Q: The target is a thiol-disulfide isomerase/thioredoxin from Microbulbifer: MARESLTAILRVALLWLVAATSGCDSGTESLTDIDGNKIETDGRVLLVNYWAEWCAPCREEIPELNRFAREAEGVLVLGVNYDQLPAEATRKQIKKLGIEFPVLSADPAARWGQARPTVLPSTFVIGVDDRWRATLVGPQTEKSLHATVASLSAEGG

The starting nanobody, numbered sequentially, is: QVQLQQSGGGLVQAGGSLRLSCAASGRTSSIIVVGWFRQAPGKEREFVGGIFVSNDYTTYADSVRGRFTISRDDAKATVYLQMNSLKPEDTAVYYCATARGGIGFGSAESYDIWGQGTQVTVSS

Co-folded model of the target and the binder:
């Protein structure tokens, strides 16, 4: 009687441990845009672009990023104001620069164990598994971003 | 440590060409950006152009766009500034600089290692 009860408890305990681990979600952090809206990543690749108004090559790449963001499937382009300005000042710069993709309310680098970029522009490449895969240093084009995303598929990402 | 050695420069007639070189030595793998600046007498240093080592992306100040070209020879750890269609207002001391950290492609304050400077004089 005692041995059969111990065996049953052990099996139930194992099932509970599995259920407990599968009950944890990755909701420990939400990305929010400059207006406070939650960003739904939906299993997409993330391109996290760091920009500043004073950064000439940042300004030069924005039209390429806008086109890519409108046309690419399975990819979400997100902006980060490098100066970490208050929301209202950031909105003015977004309008002035013609940024059409969402801009995050805060610097997300720590989410992926990365330090802030030290050169602008820089773009984090985040896989569908929410892991940092690369940092693209320097301005990008629509073509270079397509090539980057295609290379993630080749690597199983 | 990175060290920058400049060469080239000199006197040239308006409409002429010069090529400046910026040879890096030491821990050159830490170089992310190489910038070119110039300083005319009595003026502040101004950005001329720069190159991202990662993808050879170049950008230029409006005053030189279309006339100056930056290129890189990775094997020699050397960056070049090809200056064409030179004008008297291009007369200045030209500097190359590198950033290992810092922010701002066109801001001299973002660069921590500087070449010794090369005089370019364009006669009319």
């Amino acid at each position: 009687m005692a041995r059969e009860s111990l065996t049953a408890i052990l099996r139930v305990a194992l099932l509970w441990l599995v259920a407990a681990t599968s009950g944890c979600d990755s909701g420990t952090e939400s990305l929010t845009d400059i207006d406070g809206n939650k960003i739904e990543t939906d299993g997409r690749v993330l391109l996290v672009n760091y920009w500043a108004e004073w950064c000439a090559p940042c300004r030069e790449e924005i039209p390429e990023l806008n086109r890519f963001a409108r046309e690419a499937e399975g990819v979400l382009v997100l902006g980060v104001n490098y100066d970490q300005l208050p929301a209202e000042a950031t909105r003015k710069q977004i309008k002035k620069l013609g940024i059409e993709f969402p801009v995050l309310s805060a610097d997300p680098a720590a989410r992926w164990g990365q330090a802030r970029p030290t050169v602008l522009p820089s773009t984090f490449v985040i896989g569908v598994d929410d892991r940092w895969r690369a940092t693209l240093v320097g301005p990008q084009t629509e073509k270079s971003l397509h090539a980057t995303v295609a290379s993630l598929s080749a690597e199983g990402g | 440590q990175v060290q920058l050695q400049q060469s080239g420069g000199g006197l040239v007639q308006a409409g002429g060409s010069l090529r400046l070189s910026c040879a890096a030595s030491g821990r050159t793998s830490s170089i992310i950006v190489v910038g070119w600046f110039r300083q005319a007498p009595g003026k502040e240093r101004e950005f001329v152009g720069g190159i991202f080592v990662s993808n050879d992306y170049t950008t230029y100040a409006d005053s030189v766009r279309g006339r100056f070209t930056i290129s890189r020879d990775d094997a020699k750890a050397t960056v070049y500034l090809q200056m064409n269609s030179l004008k008297p207002e291009d007369t200045a001391v030209y500097y190359c600089a590198t950033a290992r950290g810092g922010i701002g492609f066109g801001s001299a304050e973002s660069y921590d290692i500087w070449g010794q400077g090369t005089q370019v004089t364009v006669s009319s």

A: All structures and changes in binding described here are computed, not measured.

Q: By your estimate, do the binder edits Ile32→Met and Tyr57→Phe strengthen, weaken or preserve binding?

A: They weaken it, by this estimate. Ile32 in CDR1 rests on target Val119, while Tyr57 in CDR2 lies against target Pro139 and hydrogen-bonds to Glu60. Phenylalanine lacks the hydroxyl for that bond, which may matter, but the variant has no reliable pose.

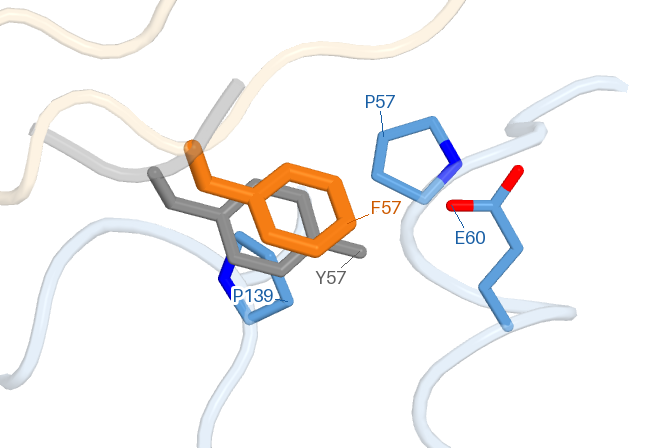
Tyr57→Phe near target Glu60 and Pro139, with the old side chain gray, the new one orange and target residues blue. In every panel, a dashed line is a polar contact in that particular model; only those that persist from model to model count as bonds in the text.

Q: Is Thr59→Asn an improvement over the best design so far, still the starting one?

A: No, it's a predicted step backward. Thr59 in CDR2 hydrogen-bonds to Glu60 on a target helix. Asparagine can also donate such bonds, so polarity alone seems insufficient, though its placement is uncertain.

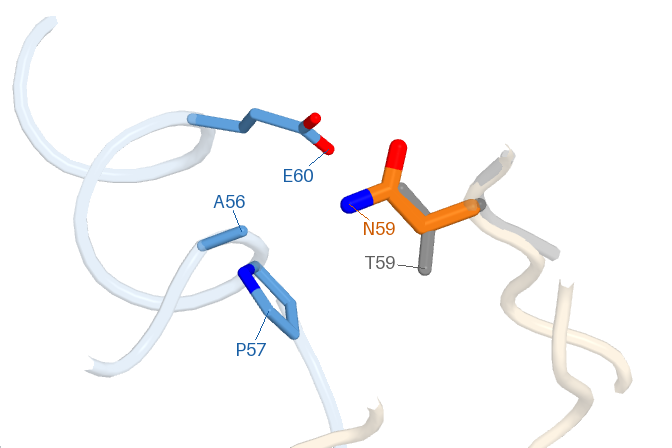
Thr59→Asn, laid onto the earlier pose, near target Ala56, Pro57 and Glu60.

Q: What happens to binding with Phe52→Tyr and Ile103→Pro?

A: It's predicted to improve, and both edits carry forward. In CDR2, Tyr52 keeps the ring's contacts with target Pro57, Val119 and Val137 through Pro139, and adds packing and a backbone hydrogen bond at Leu120. In CDR3, Pro103 retains target Trp54, Tyr82 and Leu120 but gives up Thr118. The added bond could help, though either edit may be responsible.

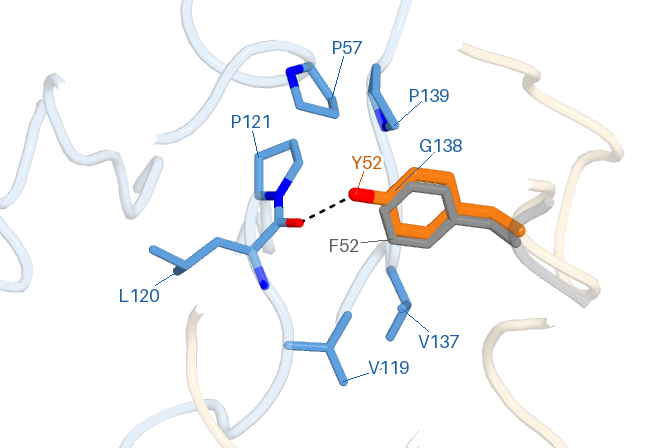
Phe52→Tyr among target Pro57, Val119, Leu120 and Pro139.

Q: Do Tyr57→Phe, Pro103→Ala and Gly104→Tyr make a tighter or a looser binder?

A: Much looser, as modelled, with no dependable pose. Tyr57's bond to target Glu60 becomes impossible, and alanine offers Trp54 and Tyr82 less surface than proline. Gly104 only grazes target Trp54, and a bulky ring there might crowd the loop.

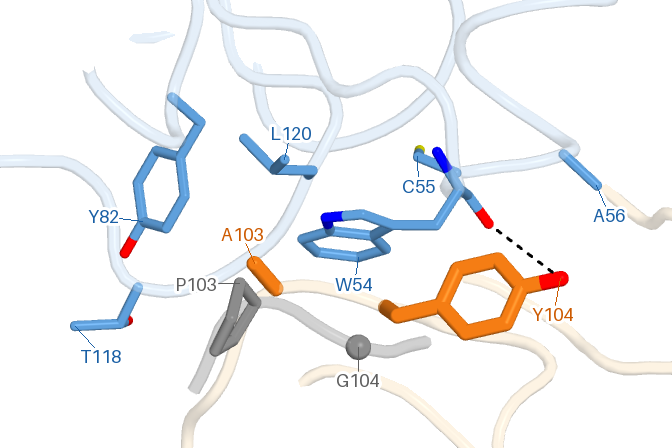
Pro103→Ala and Gly104→Tyr near target Trp54, Tyr82 and Leu120.

Q: Would Ile32→Val, Asn55→Arg and Tyr57→Leu give a stronger or a weaker candidate?

A: Far weaker, the prediction suggests. Asn55 in CDR2 hydrogen-bonds to the backbone of target Pro139, a job arginine may be too long for. Valine offers Val119 less bulk, and leucine cannot bond to Glu60. Without a settled pose, these remain guesses.

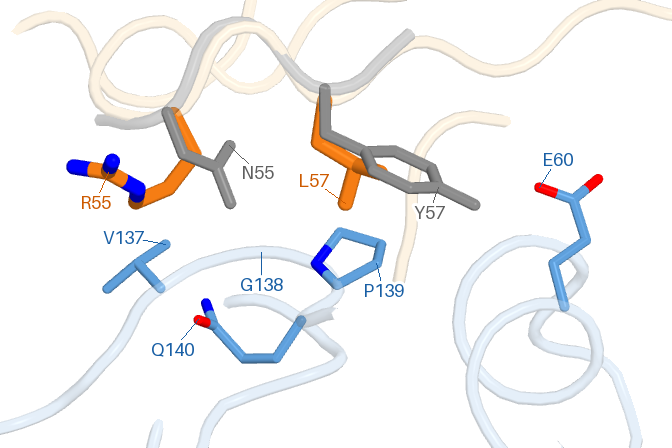
Tyr57→Leu and Asn55→Arg, laid onto the earlier pose, near target Glu60 and Pro139.

Q: What is your estimate for Ile32→Leu, Tyr52→Asn and Tyr57→His?

A: They weaken predicted binding greatly, and the pose is unresolved. Asparagine probably cannot fill Tyr52's space between target Pro57 and Pro139. Histidine shortens the reach toward Glu60, while leucine reshapes the side chain facing Val119.

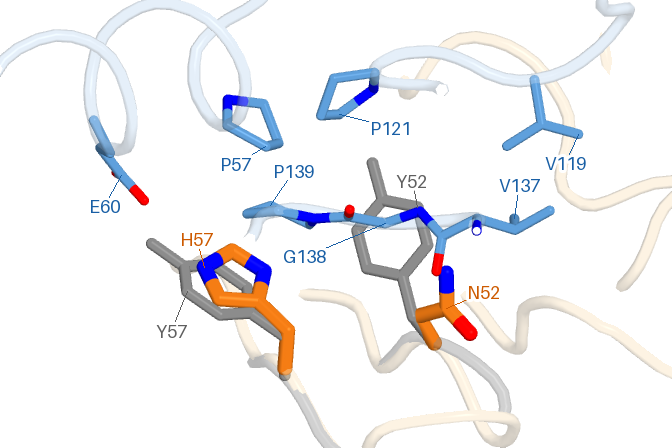
Tyr52→Asn and Tyr57→His, laid onto the earlier pose, near target Pro57, Glu60 and Pro139.

Q: Are Asn55→Ile, Tyr57→Ile and Pro103→Val an improvement?

A: No, a large predicted step backward, with no trustworthy pose. Isoleucine side chains cannot make the hydrogen bonds to target Pro139 and Glu60, and valine removes proline's constraint on the loop beside Trp54. Any of these might contribute.

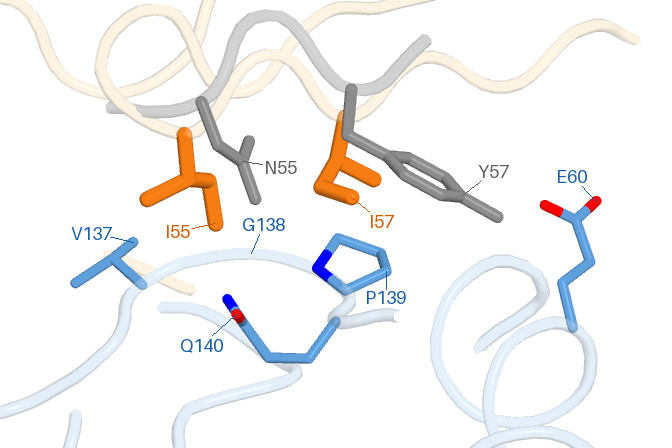
Asn55→Ile and Tyr57→Ile, laid onto the earlier pose, near target Glu60 and Pro139.

Q: What happens if we go with Tyr52→Phe, Gly101→Ala and Pro103→Ala?

A: Predicted binding gets weaker. The hydroxyl that reaches target Leu120 goes, position 103 shrinks, and CDR3's Gly101, which just brushes Thr118, gains a methyl group. The pose is too uncertain to show which matters.

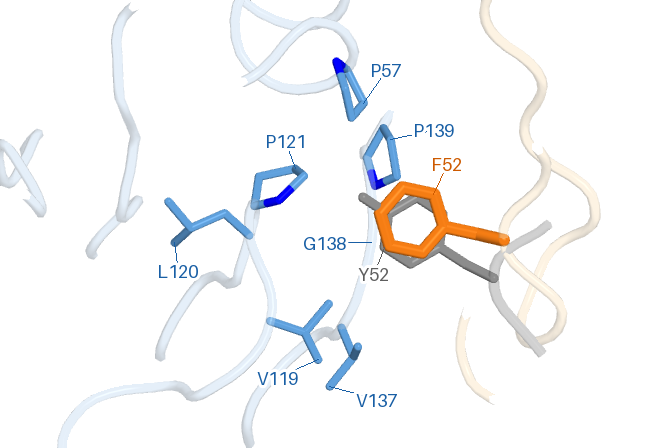
Tyr52→Phe near target Val119, Leu120 and Pro121.

Q: Is the Thr59→Met variant tighter or looser than the best design so far?

A: Tighter, by prediction, so it is kept. Threonine touched target Pro57 and bonded to Glu60; methionine gives up the bond and lies across Ala56, Pro57 and Glu60. Since this round and the asparagine round each change only this position, the helix appears to prefer long, nonpolar coverage to a short polar contact.

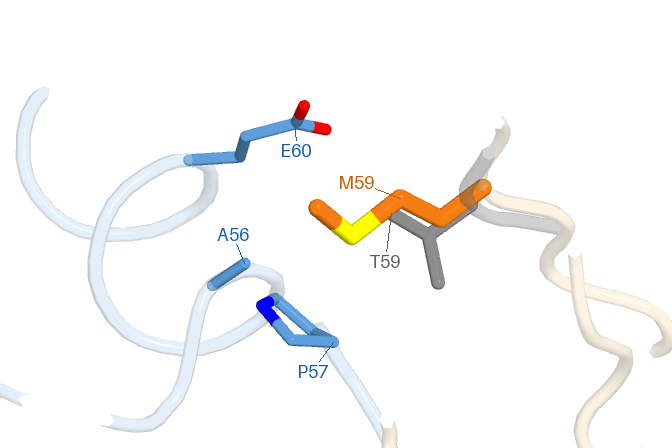
Thr59→Met against target Ala56, Pro57 and Glu60.

Q: Would Ile32→Gln, Arg100→Ile and Gly101→Asp be stronger or weaker?

A: Much stronger, it seems from the prediction, and all are kept. Gln32 reaches target Val137 as well as Val119. In CDR3, Arg100 had no lasting contact, and Ile100 and Asp101 only skim Thr118. Binder Val33 now meets target Val119 and binder Tyr57 meets target Pro57, while Pro103 leaves Tyr82. These modest shifts don't readily explain so large a gain.

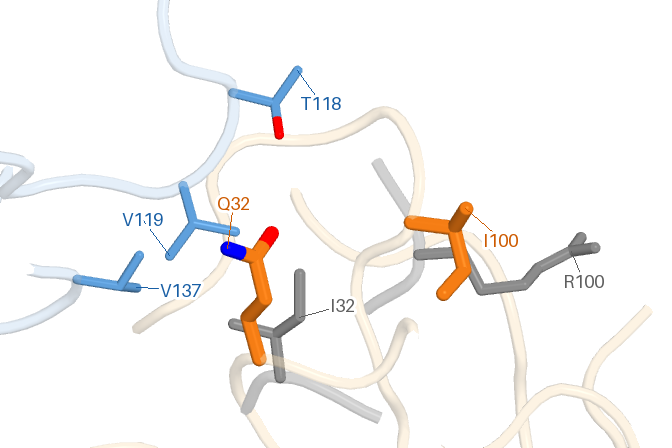
Ile32→Gln and Arg100→Ile near target Thr118, Val119 and Val137.

Q: Do Tyr57→Leu and Ile100→Leu strengthen, weaken or preserve binding?

A: They weaken it sharply, by this estimate, and leave the pose in doubt. Binder Tyr57 now lies against target Pro57 and Pro139, without its Glu60 bond. Aromatic rings stack well on proline, and Ile100 hardly meets Thr118, so losing the ring is the likelier cause.

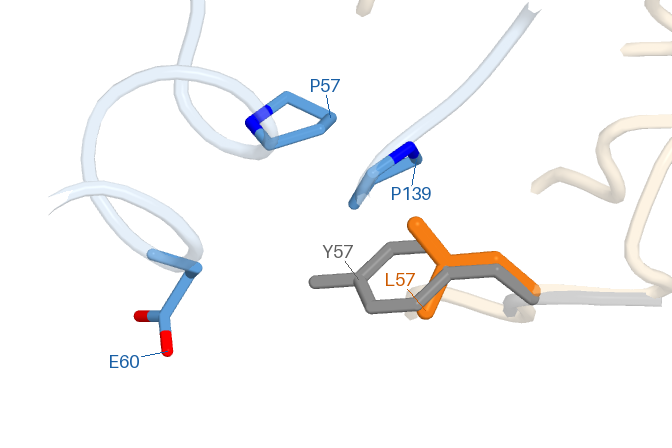
Tyr57→Leu, laid onto the earlier pose, near target Pro57 and Pro139.

Q: Is Tyr52→Ala with Phe105→Gln an improvement?

A: No, it's a major predicted setback, without a convincing pose. Tyr52 and CDR3's Phe105 both press on target Pro57. Removing both rings probably uncovers that nonpolar patch, and alanine cannot reach Leu120's backbone.

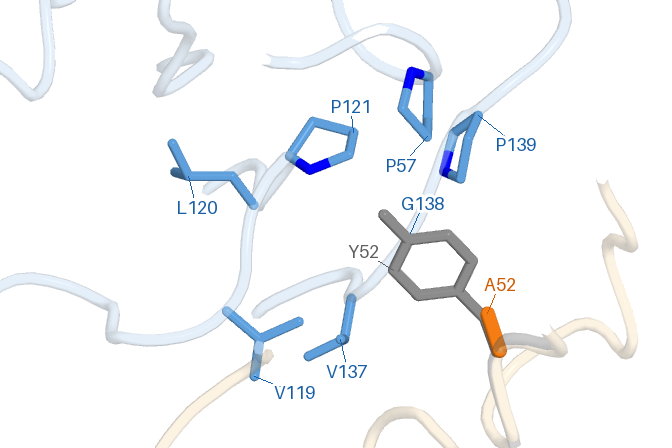
Tyr52→Ala, laid onto the earlier pose, near target Pro57, Leu120 and Pro139.

Q: What happens with Tyr52→Glu, Gly102→Phe and Pro103→Phe?

A: Predicted binding gets far weaker, and no clear pose emerges. Glutamate would put a charge in Tyr52's largely nonpolar site. Gly102 passes lightly by target Thr118 and Val119, and Pro103 now sits on Trp54 with a backbone-to-backbone hydrogen bond to Leu120. Big rings could disrupt that close approach.

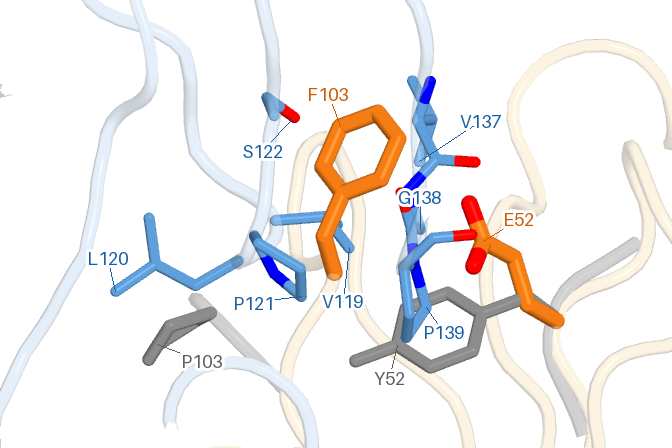
Tyr52→Glu and Pro103→Phe, laid onto the earlier pose, near target Val119, Leu120 and Pro121.

Q: Tighter or looser with Ser54→Asp, Asn55→Ile and Pro103→Thr?

A: Far looser, as computed, with the pose undetermined. Binder Ser54 and Asn55 bond to the target backbone at Val137 and Pro139. Aspartate and isoleucine side chains normally cannot donate hydrogen bonds, which may undo that pairing. Threonine also replaces proline's ring against target Trp54.

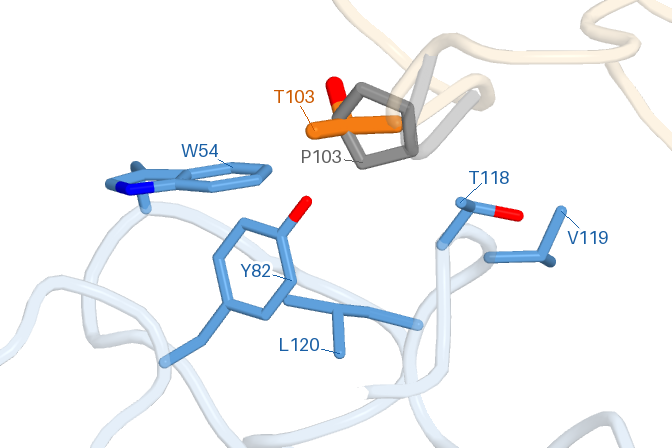
Pro103→Thr, laid onto the earlier pose, near target Trp54 and Leu120.

Q: Would Met59→Leu, Gly102→Leu and Pro103→Gly be a stronger or a weaker candidate?

A: Much weaker is the prediction, with no firm pose. Branched leucine may follow the target helix less well than methionine. The other edits add bulk beside target Val119 and remove the side chain facing Trp54, possibly reshaping CDR3.

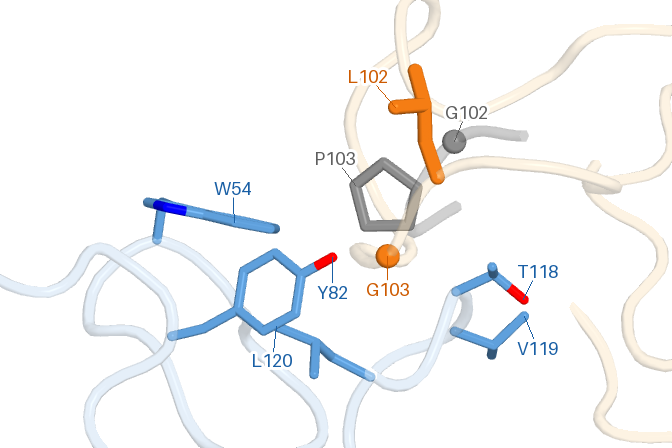
Pro103→Gly and Gly102→Leu near target Trp54, Thr118 and Val119.

Q: How do you estimate Tyr52→Phe, Asp101→Ser and Phe105→Tyr affect binding?

A: They weaken it greatly, by this estimate. Phe52 still packs but loses the bond to target Leu120, and Met59 slips off Ala56 and Glu60. Ser101, like aspartate, only skims Thr118. Tyr105 extends from target Pro57 to Trp54, Cys55 and Ala56, while binder Gln32 and Tyr57 gain bonds to Thr118 and Glu60. Those gains apparently fail to compensate.

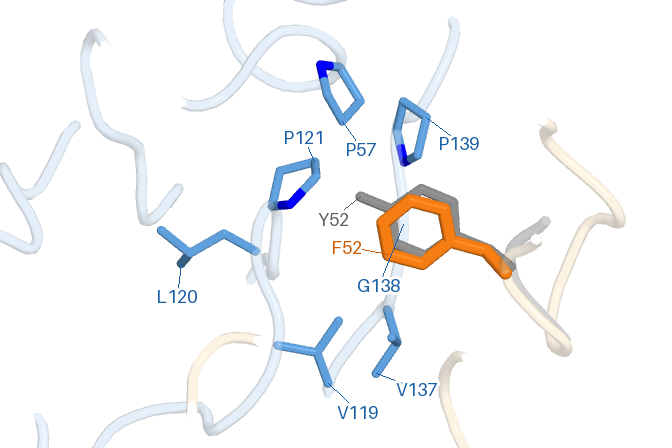
Tyr52→Phe among target Pro57, Leu120 and Val137.

Q: Are Tyr52→Phe, Pro103→Ile and Gly104→Ala an improvement?

A: No, a large step backward in predicted binding. Ile103 touches more of the target, including Tyr82, Thr118 and Val119, and Ala104 settles on Trp54. But the hydrogen bonds from positions 52 and 103 to Leu120 disappear, and binder Val33 and Tyr57 leave target Val119 and Pro57. Anchoring to Leu120 may matter more than extra packing.

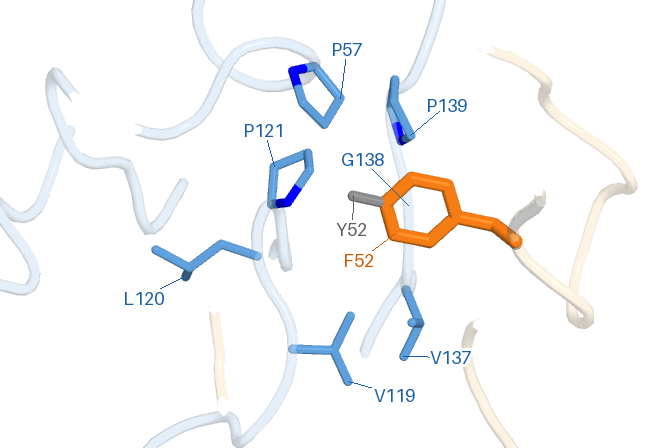
Tyr52→Phe beside target Leu120, Pro121 and Pro139.

Q: What happens with Ala99→Leu, Gly106→Asp and Ala108→Pro?

A: Predicted binding improves, and these CDR3 edits are kept. Ala99 scarcely reached target Val119, whereas leucine packs against it, a good nonpolar match. Positions 106 and 108 make no steady contact before or after, though they might shape the loop. Asp101 now packs against and hydrogen-bonds to target Thr118, and Pro103 regains Tyr82. Gln32 leaves Val137, and Val33 and Tyr52 leave Val119. No single edit can be credited.

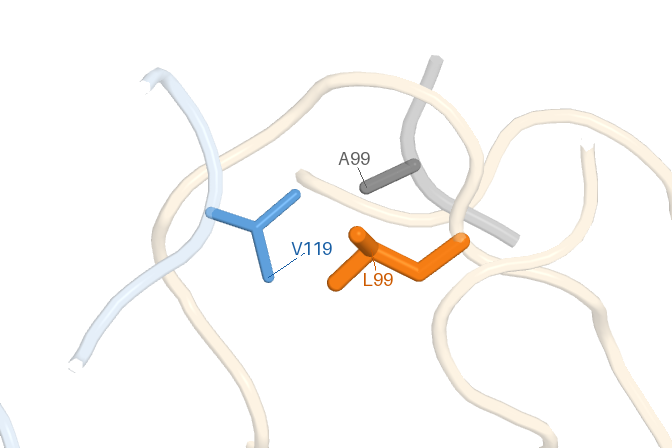
Ala99→Leu beside target Val119.

Q: Which design is best overall?

A: That last variant, predicted to bind far better than the start, with a confidently modelled interface: QVQLQQSGGGLVQAGGSLRLSCAASGRTSSIQVVGWFRQAPGKEREFVGGIYVSNDYTMYADSVRGRFTISRDDAKATVYLQMNSLKPEDTAVYYCATLIDGPGFDSPESYDIWGQGTQVTVSS

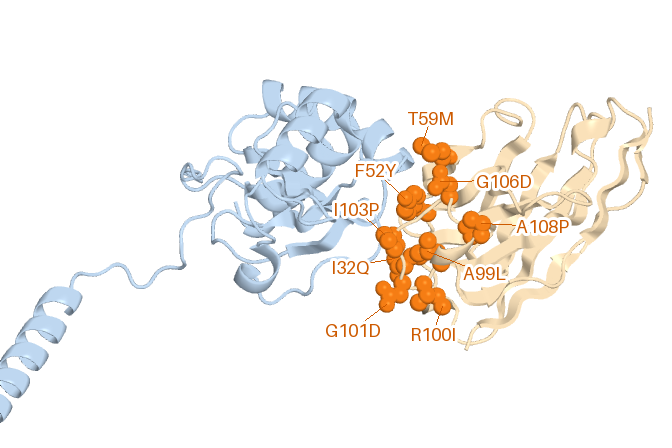
The final complex, with the target pale blue, the binder pale orange and side chains that differ from the start as orange spheres.

Q: What does this target want from a binder?

A: The predictions favor nonpolar packing anchored by hydrogen bonds to the target's backbone. In CDR2, that means tyrosine at 52, with its ring among target Pro57, Gly138 and Pro139 and its hydroxyl at Leu120. They also favor small hydrogen-bond donors at 54 and 55, tyrosine at 57 against Pro139, and methionine at 59 along the helix.

In CDR3, they favor proline at 103 against target Trp54, Tyr82 and Leu120, phenylalanine at 105 on Pro57, and aspartate at 101 beside Thr118. Binder Leu99 and Gln32 cover target Val119.

They disfavor asparagine at 59, replacing either CDR2 tyrosine or Pro103, and enlarging Gly102 or Gly104. Only position 59 was changed alone, so the other preferences are inferred from combined edits, many with uncertain poses.